# A helical minibinder against ferrous iron transport protein A

The binder covered a patch of β-strands on bacterial ferrous iron transport protein A, where exposed leucine and tryptophan side chains lay beside polar and acidic ones. The 93-residue minibinder faced this surface with its second and third helices. All structures and binding effects described here were inferred by computation, and none was observed experimentally.

Target sequence: MEGRVVLLNGDMVGVRLNDSSYSVFRMIDQLKQVPVEIGDSFIGSLSTTGPQLLLHCRTQQWVEVRIKLARSQIAAKTKRFIRSSTPRLAH

Starting binder: MSAALAALKKVMAEMRRLAAEFAKKNKKLSNALKSGADVLEKRLRRDGGTVSETTVIEVESVLRTGIEYAGREKLRKLERLVEELRREFAREQ

A model of the two together, with the target as the first chain:
């Protein structure tokens, strides 16, 4: 399953999935050196909450994450979920 | 060494072997397999040589991604090793 980054807030990443739903994940600190940008693609188990390894396609690096919101059909809920989370990482 | 740990080491070794096999044929798959083995090795060291359920879930996720890149045929041995890892992990719980 592939997701394209459409939202970023600190270590929180919002992706749009192929079925036009959204998922949100938090990047784990040990992977903070992987630069993530809007438009990047991630591949992996994006529709299952909890700990996952996702492939960051531009760098070909695996990123340890926690899926927080899976397959939300509502873009506004996805935005609010990302905005309500306090960033934990500084770059 | 536990049976789950031995199974995980076999998985990582097969990932590295496949990465070498695909180095010229499918660079994306090769890079992903090598990076995956490296991340799993670092996780294992962080966990003190203990195989966690999180690690098993992550290995299964890497296999699923590899199948998307290369198809199941080339990854059949890796798939069997990952199934063995899940069985040995379950037996130790």
């Amino acid at each position: 399953m592939e997701g394209r980054v459409v939202l970023l807030n600190g270590d929180m990443v919002g992706v749009r999935l192929n079925d036009s739903s959204y998922s949100v994940f938090r990047m784990i600190d040990q992977l903070k050196q992987v630069p993530v940008e809007i438009g990047d693609s991630f591949i992996g188990s994006l529709s299952t909450t909890g700990p996952q390894l996702l492939l960051h396609c531009r760098t070909q690096q695996w990123v340890e994450v926690r899926i927080k919101l899976a397959r939300s059909q509502i873009a506004a809920k996805t935005k609010r979920f990302i905005r309500s989370s306090t960033p934990r990482l500084a770059h | 060494m536990s049976a789950a740990l031995a199974a995980l080491k076999k998985v990582m070794a097969e990932m590295r072997r496949l990465a070498a096999e695909f180095a010229k044929k499918n660079k994306k798959l090769s890079n992903a397999l090598k990076s995956g083995a490296d991340v799993l090795e670092k996780r294992l060291r962080r966990d003190g040589g203990t195989v966690s359920e999180t690690t098993v879930i992550e290995v299964e996720s890497v296999l699923r991604t590899g199948i998307e890149y290369a198809g199941r045929e080339k990854l059949r041995k890796l798939e069997r090793l990952v199934e063995e890892l899940r069985r040995e992990f379950a037996r130790e719980q």

At the start, the binder's helix 2 ran along the target's Q60, W62 and E64, hydrogen bonding to W62 through A32 and S35 and forming salt bridges to E64 through R43 and R46. Helix 3 rested on the target's L53, L55 and W62. In each round, a script made one or more swaps in the template, meaning the best design so far. All swap positions refer to the binder.

## The E64 edge and the I43 side

Round 1 swapped R to M at position 46, in helix 2, and the complex was predicted to be about as stable as before. The arginine had formed a salt bridge with the target's E64, whereas methionine found no lasting partner. The bridge may have been dispensable because the binder's R43 also paired with E64. The template was unchanged.

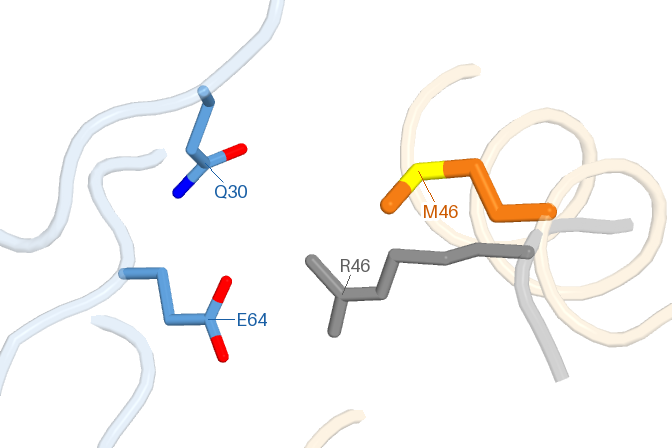
R to M at position 46 near the target's Q30 and E64, with the old side chain gray, the new one orange and target residues blue. In every panel, a dashed line is a polar contact in that particular model; the description keeps to bonds found in a majority of the models.

Round 2 swapped E to F at position 68, in helix 3, and the prediction was, in a word, better. Glutamate had only grazed the target's M1 and I43, while phenylalanine packed against I43. An aromatic ring probably suited this nonpolar spot better than a charge. Elsewhere, the binder's I57 and S61 settled onto the target's P51 and L53, and its K28 left Q60. F68 entered the template.

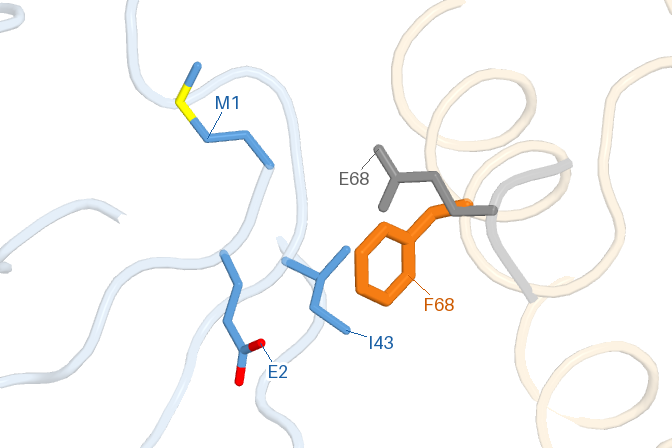
E to F at position 68, with the target's M1, E2 and I43.

Round 3 swapped T to V at position 50, and predicted affinity held roughly steady. Neither side chain at this loop position kept any contact with the target, so trading a hydroxyl for a methyl had little to act on. T50 stayed.

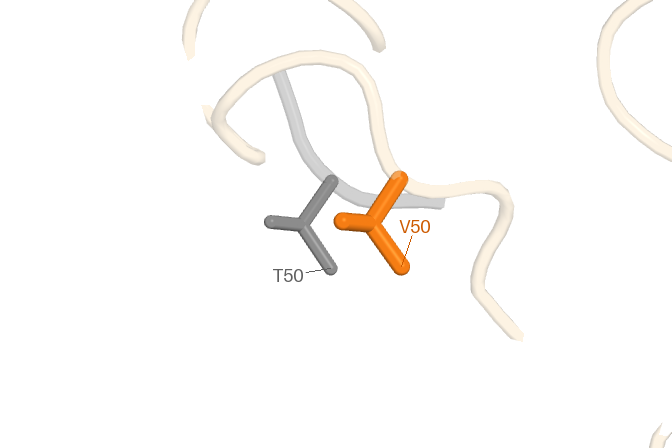
T to V at position 50, with no target residue close enough to draw.

Round 4 swapped Y to S at position 69, in helix 3, and the modelled interface became weaker. Tyrosine had covered the target's I43 and L55, and with serine the binder could not be placed reliably. A small polar residue may have been a poor neighbour for these hydrophobic side chains. The swap was dropped.

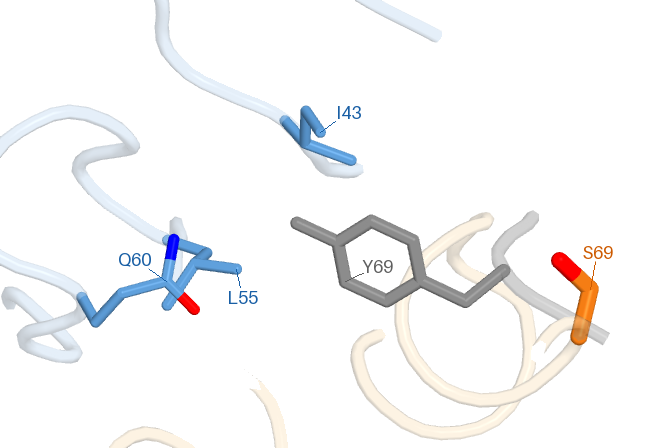
Y to S at position 69, with the target's I43, L55 and Q60.

Round 5 swapped R to K at position 46, which in terms of predicted binding was neither a gain nor a loss. In this template the arginine only brushed the target's E64, and lysine made no steady contact despite keeping the charge. The binder's S61 gained a hydrogen bond to the backbone of the target's L53, without evident benefit. R46 remained.

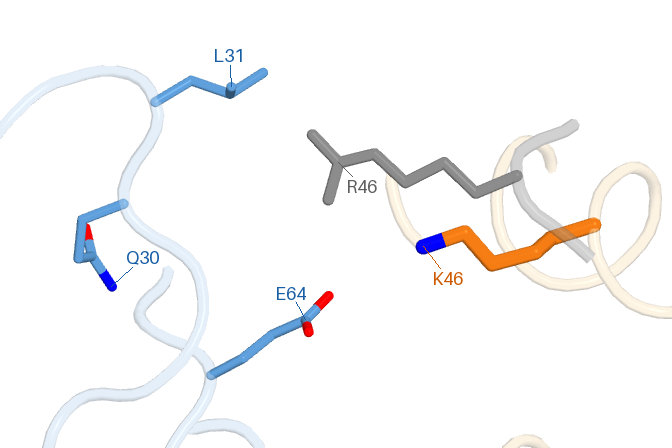
R to K at position 46, with the target's Q30, L31 and E64.

Round 6 swapped Y to L at position 69, and the variant was predicted to bind more strongly. Contacts did not readily explain this: leucine merely skimmed the target's I43, where tyrosine had packed on I43 and L55, and the S61 hydrogen bond that appeared had not helped in round 5. Leucine is hydrophobic and favors helices, so it may have supported helix 3 in a way serine could not. L69 joined the template.

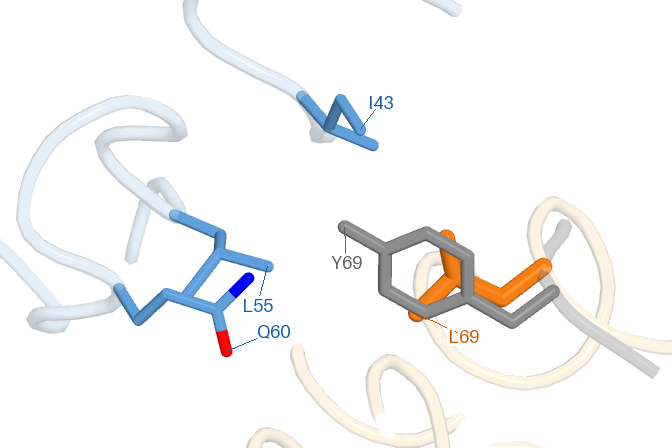
Y to L at position 69, with the target's I43, L55 and Q60.

## The P51 rim and the approach to W62

Round 7 swapped I to V at position 57, in helix 3, and the complex was expected to be less stable. Isoleucine had packed on the target's P51, but valine, one carbon smaller, hardly reached P51 or Q52. The lost nonpolar contact was a plausible cause, and I57 was retained.

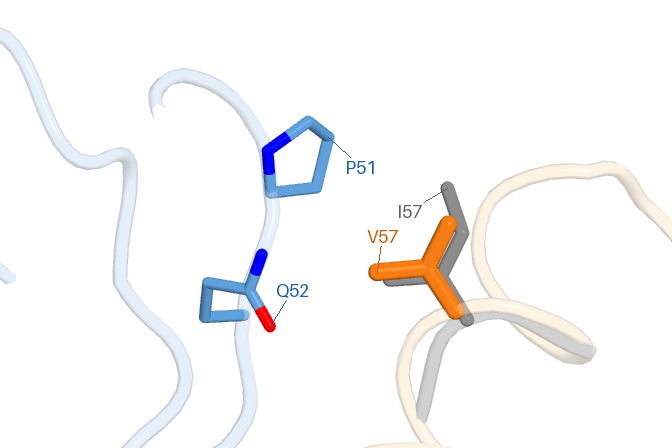
I to V at position 57, with the target's P51 and Q52.

Round 8 combined N to Q at position 31, G to R at position 36 and I to F at position 57, and the computed verdict was far worse. In the template, N31 had no stable partner, G36 lay just against the target's W62, and I57 rested on its P51. The variant had no dependable bound arrangement. Crowding by arginine or phenylalanine was possible, but no single swap could be blamed, and none was kept.

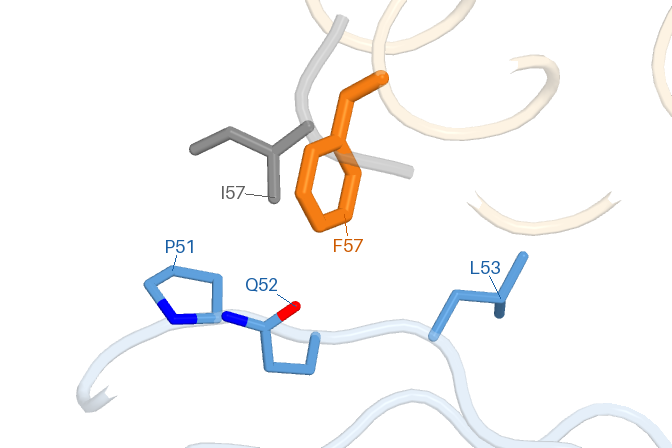
I to F at position 57, with the target's P51, Q52 and L53.

Round 9 swapped R to I at position 46, and predicted affinity stayed about level. The salt bridge to the target's E64, present in this template, vanished with nothing in its place. With methionine, lysine and isoleucine all tolerated, this position seemed to contribute little. The template stood.

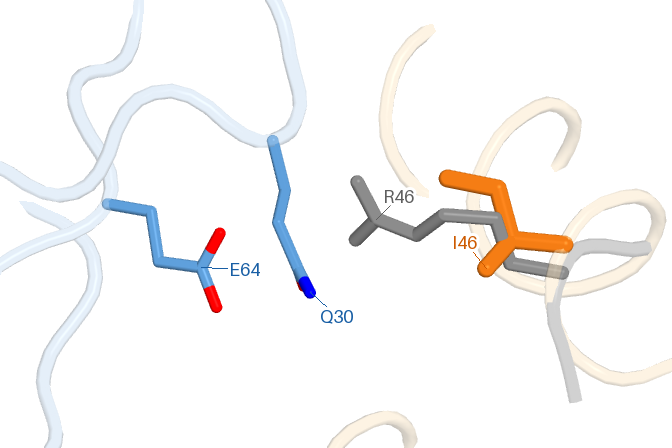
R to I at position 46, with the target's Q30 and E64.

Round 10 combined A to K at position 32, R to I at position 46 and R to Q at position 64, and the predicted interface became much weaker. A32 had made a backbone hydrogen bond to the target's W62, R46 had paired with its E64, and R64 had lightly touched its S45. No trustworthy pose emerged. Since I46 alone had been harmless, suspicion fell on the other swaps, perhaps on a long lysine where the chains came close. All were discarded.

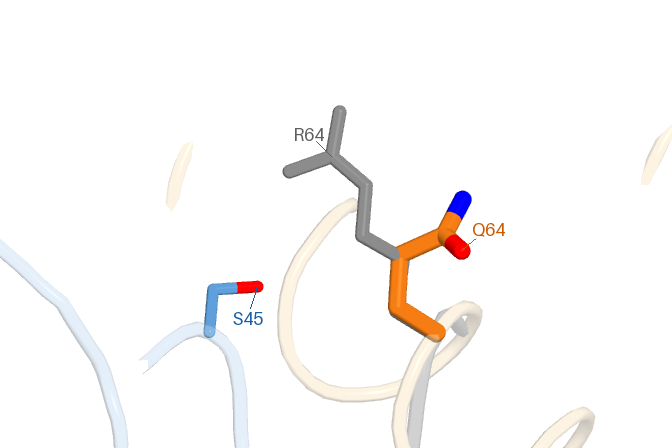
R to Q at position 64 beside the target's S45, with the variant laid onto the earlier design's pose.

Round 11 swapped G to S at position 36, in helix 2, a large step backward in predicted binding. Glycine had scarcely touched the target's W62, and serine packed on it. However, the binder's S35 and V39 lost contacts with W62, and its S61 lost the backbone bond to the target's L53. New contacts from the binder's K28 and K42 to the target's Q60 and L31 did not compensate. Even a small side chain apparently disturbed the fit around the tryptophan, so G36 stayed.

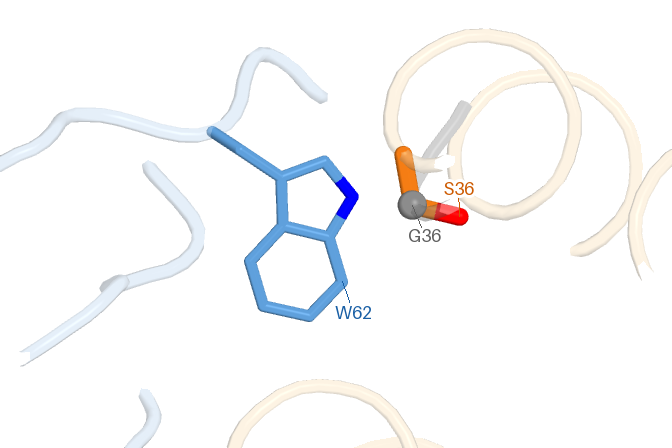
G to S at position 36, with the target's W62.

Round 12 combined A to D at position 32, E to A at position 58 and F to M at position 68, and the variant was expected to bind far less strongly. The swaps affected A32 at its backbone bond to the target's W62, E58 on the target's L53 and near its like-charged E64, and F68 on its M1 and I43. The variant could not be docked with confidence. As in round 10, a charge had replaced A32, but its effect was not isolated. The template was unchanged.

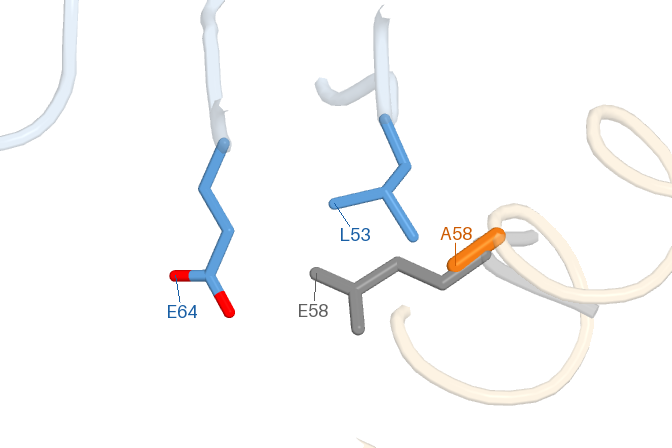
E to A at position 58 beside the target's L53 and E64, with the variant laid onto the earlier design's pose.

## The hydrophobic centre and its polar border

Round 13 swapped T to V at position 65, in helix 3, and the complex was predicted to be more stable. Both residues packed on the target's I43, L55 and W62. They are nearly the same shape, so the gain probably came from removing a hydroxyl from nonpolar surroundings. The same exchange had done nothing at position 50, away from the target. V65 was carried forward.

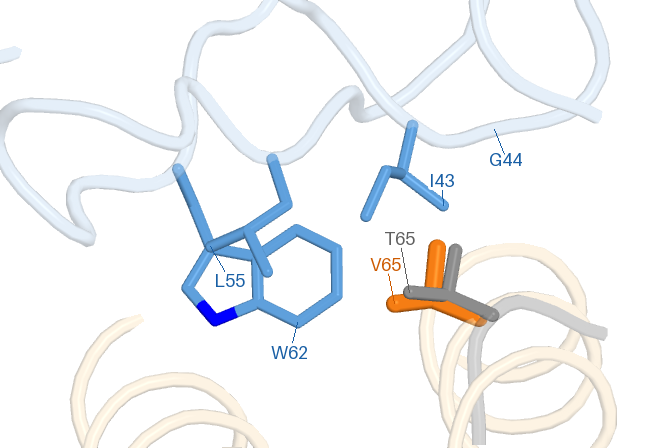
T to V at position 65, with the target's I43, G44, L55 and W62.

Round 14 combined E to Q at position 58, V to I at position 62 and V to Y at position 65, and the one-word prediction was better. Q58 still packed on the target's L53 and now hydrogen bonded to E64, where glutamate had put two negative charges close together. I62 reached the target's L53 as well as W62. Y65 gave up the target's I43, kept L55 and W62, and both packed on and hydrogen bonded to Q60, so its hydroxyl had a partner.

The pose also shifted. The binder's K28 regained the target's Q60 and its S35 engaged Q61 while losing a hydrogen bond to W62. Its V39 and I57 left the target's L53 and P51. Credit could not be divided among the swaps, and all three entered the template.

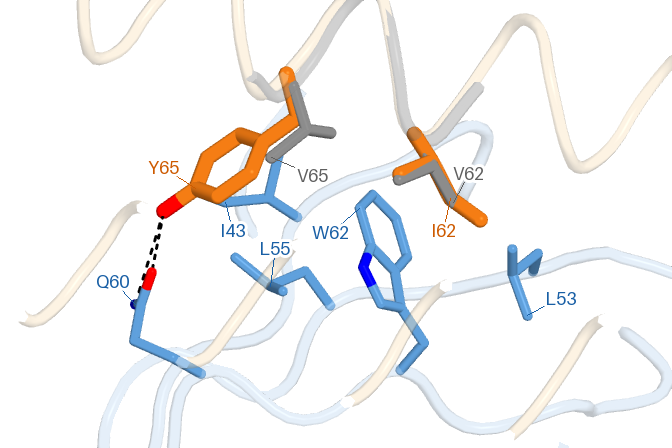
V to Y at position 65 and V to I at position 62 beside the target's I43, L53, L55, Q60 and W62, with the old binder laid onto the new pose.

Round 15 swapped N to Q at position 31, in helix 2, and computed affinity was essentially unchanged. Asparagine had skirted the target's T59, Q60 and Q61, and the longer glutamine packed on Q60. Extra contact at this polar edge seemed to be worth little, and N31 remained.

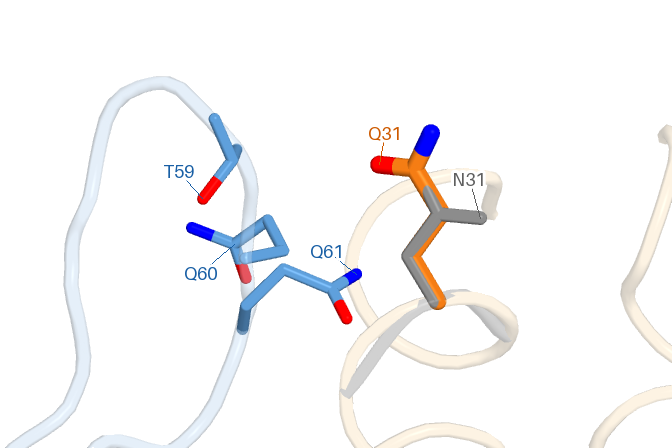
N to Q at position 31, with the target's T59, Q60 and Q61.

Round 16 swapped R to V at position 43, in helix 2, and the interface was predicted to weaken. Arginine had formed a salt bridge with the target's E64, which the short, uncharged valine hardly reached. The binder's Q58 also lost its hydrogen bond to E64. Unlike R46, R43 appeared to anchor this polar cluster, and it was retained.

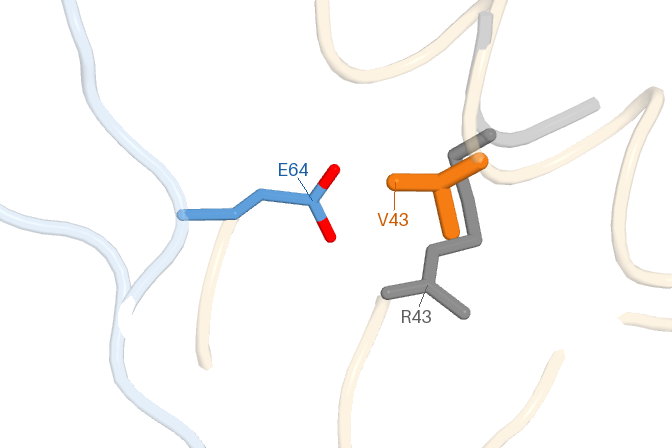
R to V at position 43, with the target's E64.

Round 17 combined K to H at position 28, V to L at position 39 and K to Y at position 42, a major setback in predicted binding. H28 packed on the target's Q60 as lysine had. L39 stayed on the target's E64 but moved from W62 to L53, while the binder's I62 lost L53. Y42 traded a salt bridge with the target's D29 for packing on L31. Either the lost charge pair or the rearranged centre could have been responsible, and none of the swaps was kept.

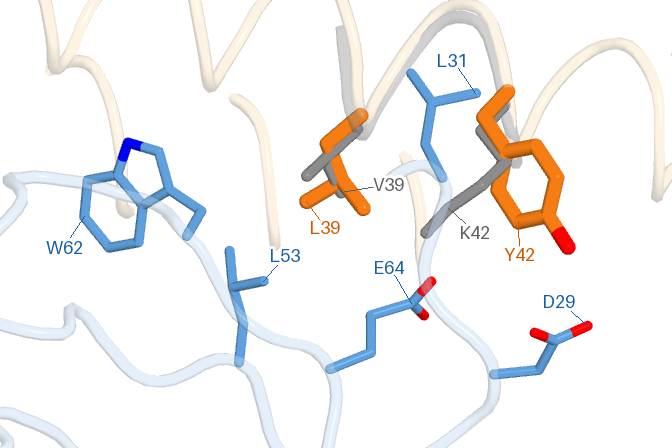
V to L at position 39 and K to Y at position 42, with the target's D29, L31, L53, W62 and E64.

## The whole interface

The best design came from round 14 and carried Q58, I62, Y65, F68 and L69. It was predicted to bind far better than the starting binder, with a confidently modelled interface.

Final binder: MSAALAALKKVMAEMRRLAAEFAKKNKKLSNALKSGADVLEKRLRRDGGTVSETTVIQVESILRYGIFLAGREKLRKLERLVEELRREFAREQ

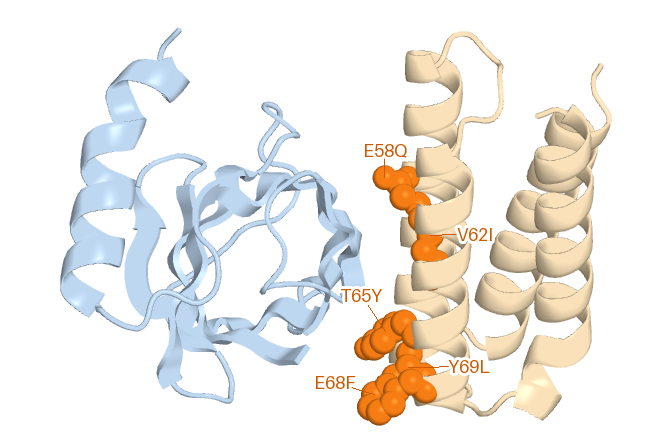
The final complex, with the target pale blue, the binder pale orange and side chains that differ from the start as orange spheres.

The predictions favored a close fit around the target's W62, with the binder's A32 and S35 supplying hydrogen bonds, V39 packing, and glycine leaving room at position 36. On helix 3, they favored nonpolar bulk at positions 62 and 65 over the target's L53, L55 and W62, with Y65 also bonding to Q60. Hydrophobic F68 and L69 each helped when introduced, although neither was a main contact in the final pose. At the acidic border, the favored arrangement set the binder's R43 and a neutral Q58 against the target's E64, and its K42 against D29. Positions 31, 46 and 50 tolerated the single swaps tried.

The predictions argued against even a serine at position 36 or 69, against losing R43, and, in the earlier pose, against shortening I57. Charges at position 32 and the replacement of V39 or K42 also looked risky, though these were only tried alongside other swaps.